# A nanobody against a DUF2845 domain-containing protein

The target was a DUF2845 domain-containing protein from Gammaproteobacteria.

Target sequence: MKTLPCLFAATLLLASTANANTFRCESKLVSVGDRTVEVQRKCGEPASRNFIGYSETTSGRQEMQVEEWVYGPNNGMYHYLRFVGGRLSEIDSQRN

Starting nanobody: EVQLVESGGGLVQPGGSLTLSCAASGSISSFYAIAWYRQAPGKKRELVAGIFSDGLKIYMDSVKGRFTISRDNAKNSVYLQMNSLRAEDTAVYYCAARDRYDLSKFYWGQGTLVTVSS

All structures and effects on binding described here were predicted by computation, and none was measured at the bench.

## CDR2 and target R82

The first step, D54I in the binder's CDR2 (numbered sequentially along the chain), made the predicted interaction weaker than that of the starting baseline. D54 had formed a salt bridge with target R82 while lying near the like-charged target E90. Isoleucine removed both attraction and repulsion, and the binder could no longer be placed reliably, suggesting that the attraction mattered more.

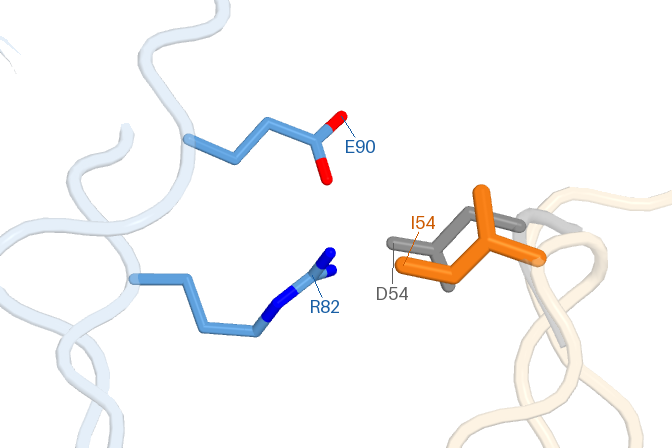
D54I beside target R82 and E90, with the old side chain gray, the new one orange and target residues blue. Only one of the repeated predictions is pictured each time, with dashes for its possible hydrogen bonds; the text counts only contacts that most of the models share.

With D54W, predicted affinity fell far below the baseline. Tryptophan also gave up the charge that paired with target R82, and its bulk may have added to the cost, though the modelled complex was too uncertain to tell.

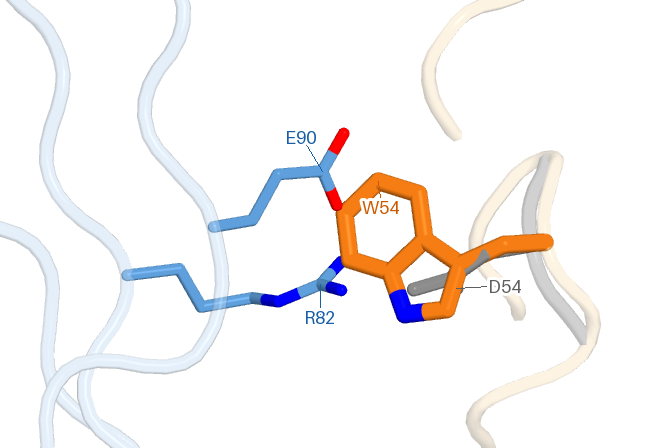
D54W laid onto the baseline pose, with target R82 and E90.

F52T, also in CDR2, was predicted to spare affinity. F52 had rested against target R82, which threonine only grazed, and binder I58 shifted its packing from target Y54 to G53. The aromatic ring thus seemed dispensable, but with nothing gained, F52 stayed.

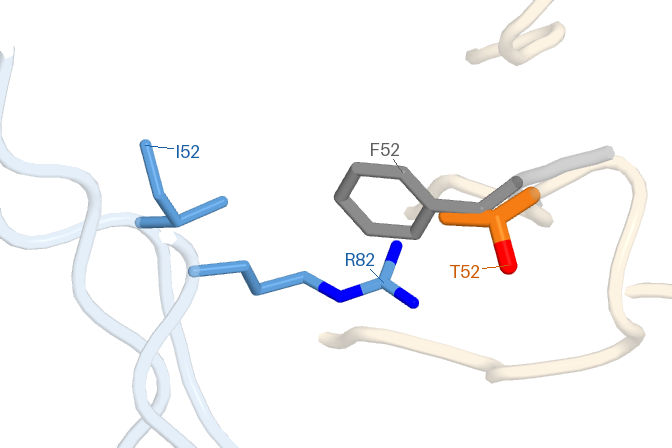
F52T with target I52 and R82.

## CDR3 and CDR1 along the target's strands

With L103Y in CDR3, the binder was expected to bind much less tightly. L103 had packed against target Y80 and Q94 and made a backbone hydrogen bond to the latter. No dependable pose emerged for the variant; perhaps a site that suited leucine could not accommodate a longer, rigid ring.

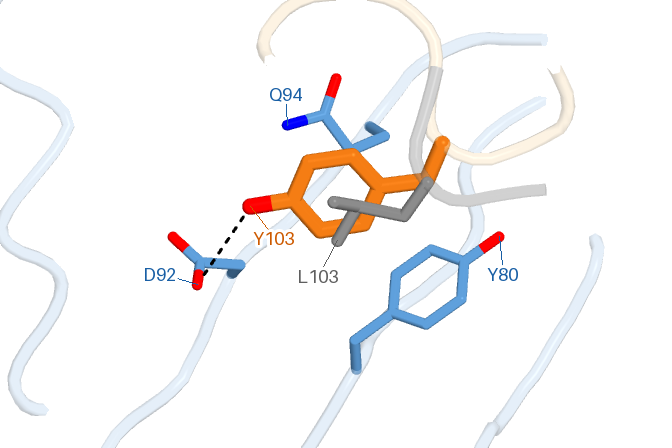
L103Y with target Y80, D92 and Q94.

Relative to the baseline, Y32L in CDR1 made the computed interaction far weaker. Y32 had only brushed target E68, R82, E90 and D92, yet replacing it left the binder's placement uncertain. Those light contacts did not explain so large a loss.

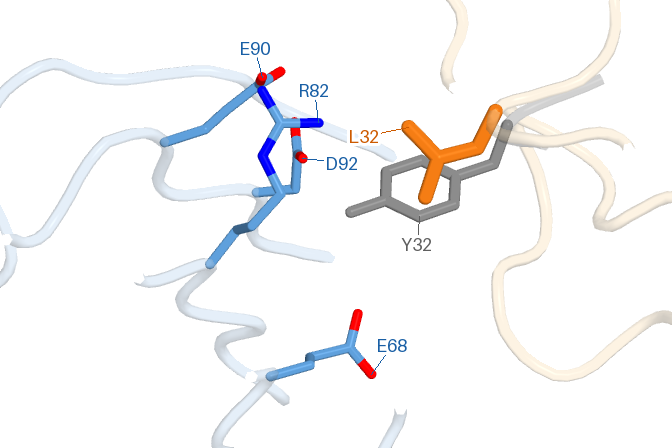
Y32L with target E68, R82, E90 and D92.

## Charged and hydrophobic contacts of CDR2 and CDR3

For I58R/R98H, predicted affinity was greatly diminished. In CDR2, I58 had lain against target I52, Y54 and V66, while R98 in CDR3 had formed a salt bridge with target E68. The pair put a charge on a hydrophobic patch and a mostly neutral histidine opposite an acid. Either could have been why the complex became poorly defined.

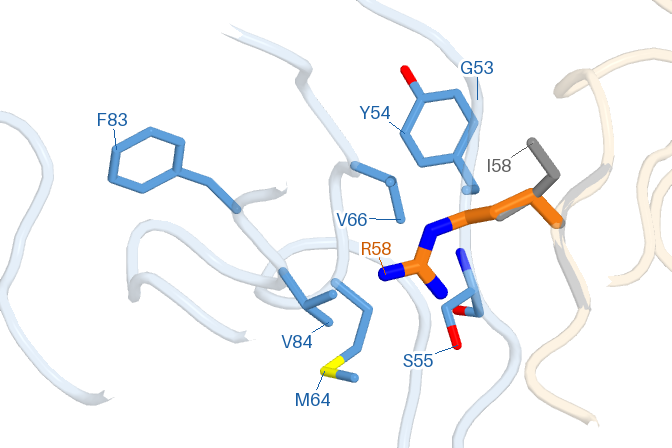
I58R laid onto the baseline pose, with target residues including Y54, M64 and V66.

F52D/D54Y severely compromised predicted affinity. Both original residues had engaged target R82, and the variant had no trustworthy pose. An acid at position 52 apparently could not stand in for the one removed from 54, although the two substitutions' effects could not be separated.

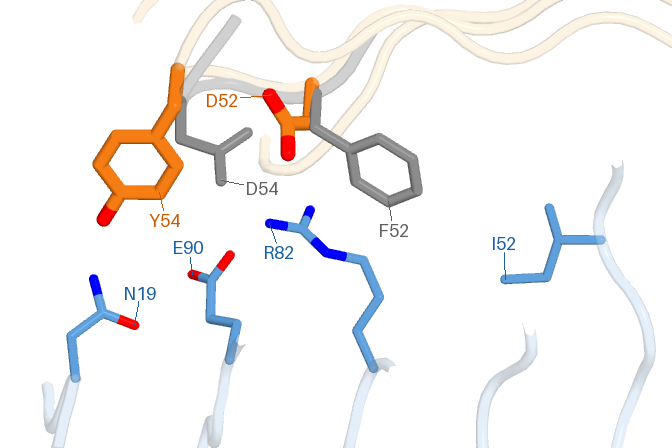
F52D/D54Y laid onto the baseline pose, with target N19, I52, R82 and E90.

With I58V, the binder was expected to bind more tightly, and this became the baseline. Valine kept the packing against target I52 and V66 but gave up that against Y54. One carbon smaller, yet still hydrophobic and beta-branched, it may have let CDR2 sit more comfortably on these strands.

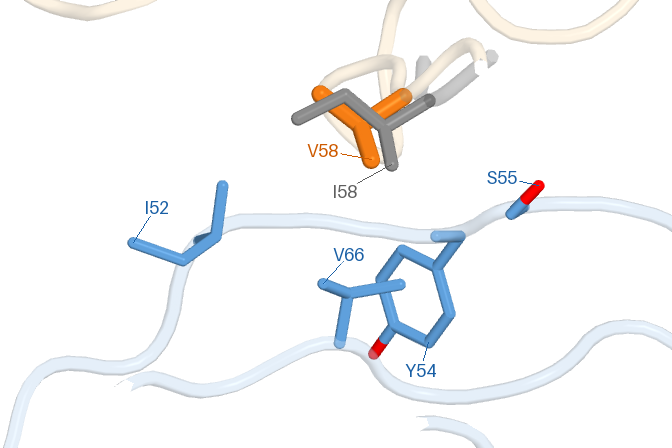
I58V with target I52, Y54, S55 and V66.

Against the new baseline, Y59F/R100E made the predicted interaction neither stronger nor weaker, and was not kept. In CDR2, F59 preserved the backbone-to-backbone hydrogen bond with target Y54 and packed against target E56. In CDR3, E100 retained the backbone hydrogen bond to target Q94. Such bonds depend little on the side chain, which probably explained why even a charge reversal was tolerated.

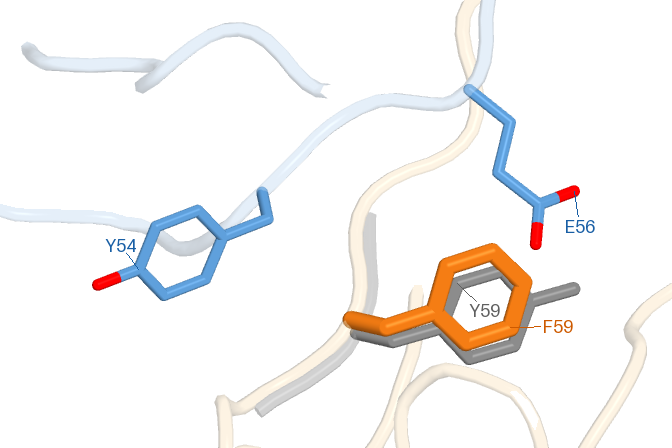
Y59F with target Y54 and E56.

After Y32F/V58N, computed affinity stood far below the baseline. Position 32 lost its hydroxyl near target E68, R82 and D92, and a polar amide replaced the valine facing target I52 and V66. Burying that amide would plausibly be costly, but the pose was unresolved and either substitution could have been responsible.

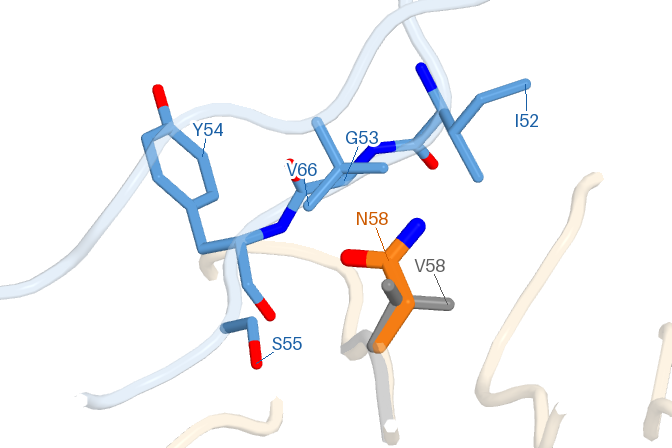
V58N laid onto the baseline pose, with target residues including I52, Y54 and V66.

V58I/Y101E compromised predicted affinity. Isoleucine touched target I52 and V66 just as valine had. In CDR3, Y101 had skimmed target Q94 and N96, and glutamate did likewise while also grazing target T17. These contacts explained little, but undoing the favorable I58V likely accounted for at least part of the loss.

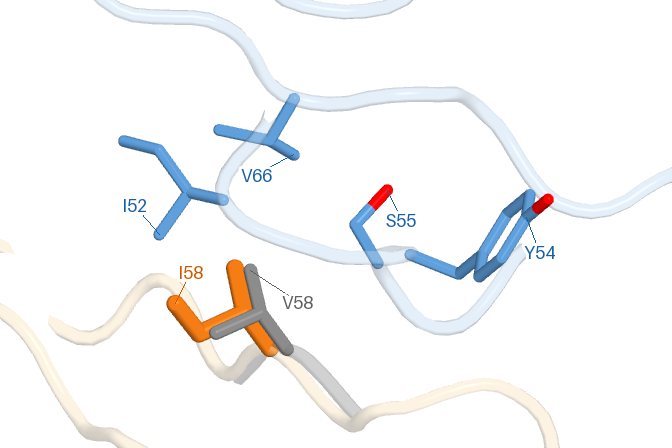
V58I with target I52, Y54, S55 and V66.

With R98Y, the binder was expected to bind far less tightly. Tyrosine could not replace the salt bridge to target E68, and the binder had no well-defined position. Because it was made alone, this substitution pointed directly to R98 as an anchor.

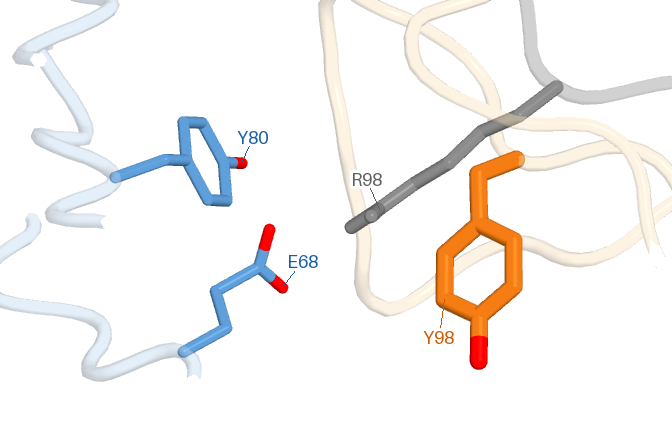
R98Y with target E68 and Y80.

## CDR1 behind the contact surface

A33M/I34M made the predicted interaction stronger and joined I58V in the baseline. Neither CDR1 position touched the target consistently before or after, but binder R100 gained a salt bridge with target D92. The methionines may have altered packing within the nanobody and so repositioned CDR3. Neither was tried alone, so the credit belonged to the pair.

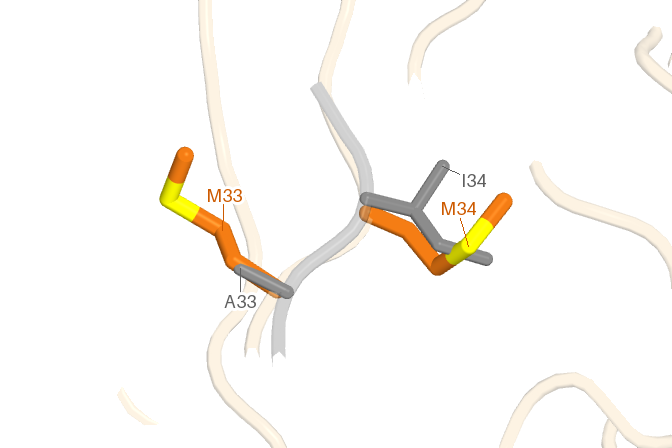
A33M/I34M, with no target residue near enough to be drawn.

## CDR2 and its neighboring loops

When D54W was tried on this baseline, predicted affinity was again greatly diminished. The charge facing target R82 was gone and the pose became unreliable, so the methionines did not appear to have made D54 expendable.

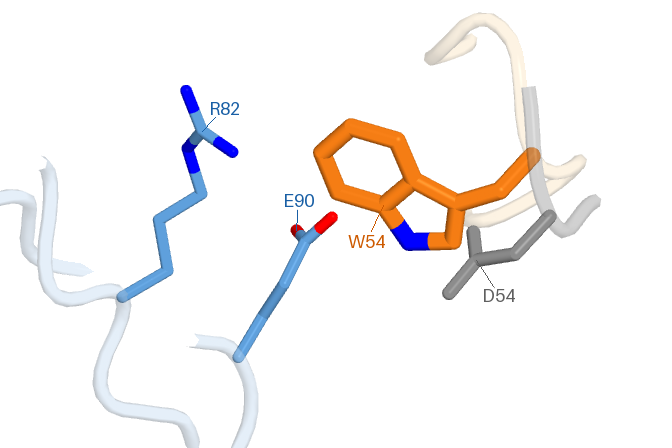
D54W with target R82 and E90.

K57Y/R100H was computed to reduce affinity. In CDR2, K57 had made only glancing contact with target Y54, S55 and E56, and tyrosine gained a backbone hydrogen bond to S55. H100 kept the backbone bond to target Q94 but lost the salt bridge to target D92, while framework K64 came away from target Y54. Those losses may have outweighed the new bond: unlike at the Y59F/R100E step, R100 now had an ion pair to lose.

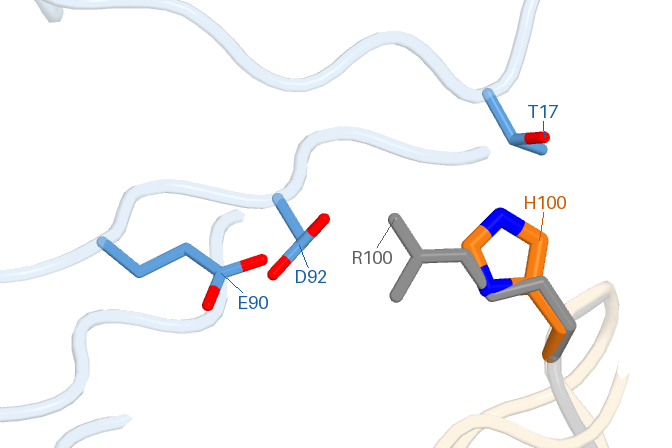
R100H with target T17, E90 and D92.

With Y32L/V58L, much looser binding was expected. The pair replaced the tyrosine near target E68, R82 and D92 and reshaped the side chain facing target I52 and V66, leaving no convincing pose. Y32L alone had already been very damaging, so little could be concluded about leucine at 58.

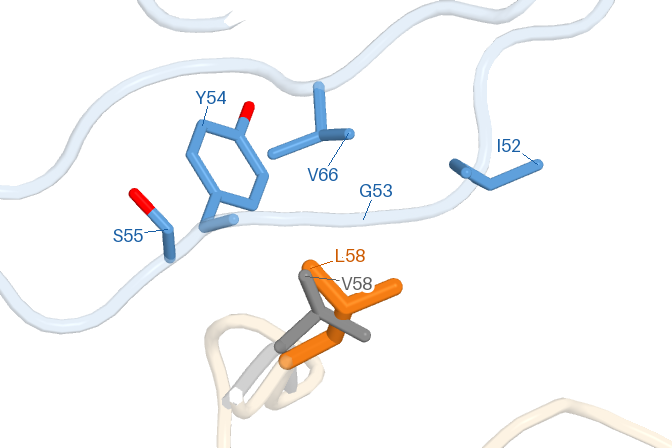
V58L laid onto the baseline pose, with target residues including I52, Y54 and V66.

Relative to the baseline, K57E/V58Y made the modelled interaction far weaker. E57 gained a backbone hydrogen bond to target S55, but Y58 packed only against target I52, and binder L56 also lost its contact with target V66. The large ring may have pried this patch apart, and an acid near target E56 may have contributed.

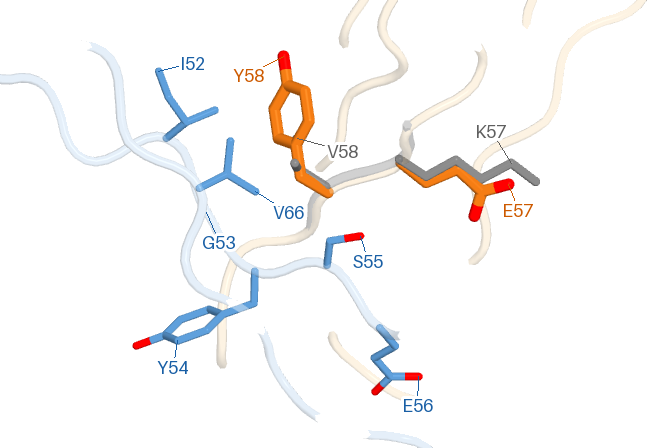
K57E/V58Y with target residues including I52, S55, E56 and V66.

For F52L/R98L, predicted affinity dropped sharply. F52 had been lying against target V66 and R82, and R98 had paired with target E68; the variant could not be positioned with any certainty. Given the earlier results for F52T and R98Y, losing the arginine seemed the likelier cause, though this step did not isolate it.

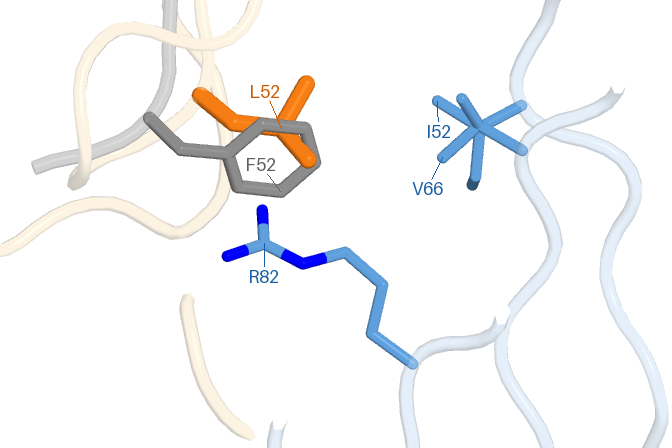
F52L with target I52, V66 and R82.

## The whole interface

The best design carried A33M/I34M/I58V and was predicted to bind far better than the starting nanobody, through a confidently modelled interface.

Final sequence: EVQLVESGGGLVQPGGSLTLSCAASGSISSFYMMAWYRQAPGKKRELVAGIFSDGLKVYMDSVKGRFTISRDNAKNSVYLQMNSLRAEDTAVYYCAARDRYDLSKFYWGQGTLVTVSS

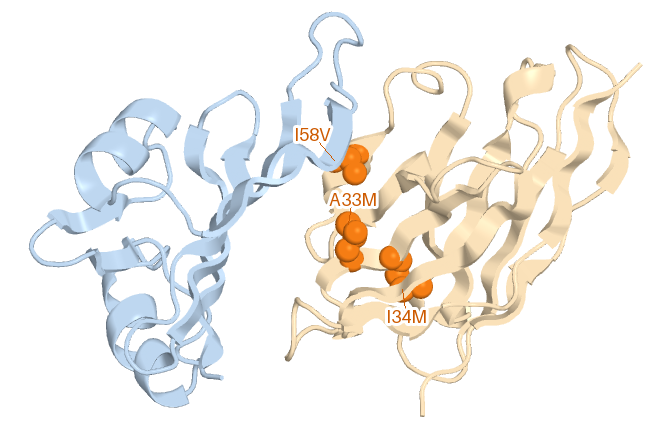
The final complex, with the target pale blue, the binder pale orange and the side chains changed by A33M/I34M/I58V as orange spheres.

Against this target, the predictions favored matching the charges on its strands: an aspartate at binder 54 for target R82, an arginine at 98 for target E68 and, less certainly, an arginine at 100 for target D92. That last pairing appeared with the methionines at 33 and 34, outside the contact surface.

They also favored modestly sized aliphatic side chains, with valine at binder 58 against target I52 and V66, flanked by binder L47 and L56, and leucine at 103 against target Y80 and Q94. Binder position 59 supplied a backbone bond to target Y54 that survived a change to phenylalanine, and position 52 accepted threonine. Binder Y32 was worth keeping despite its light contacts.

The predictions argued against trading the charges at binder 54 or 98 for hydrophobic or aromatic groups, and against tyrosine at 103. Charged, polar or bulky residues at 58 also looked best avoided, although that evidence came only from paired substitutions.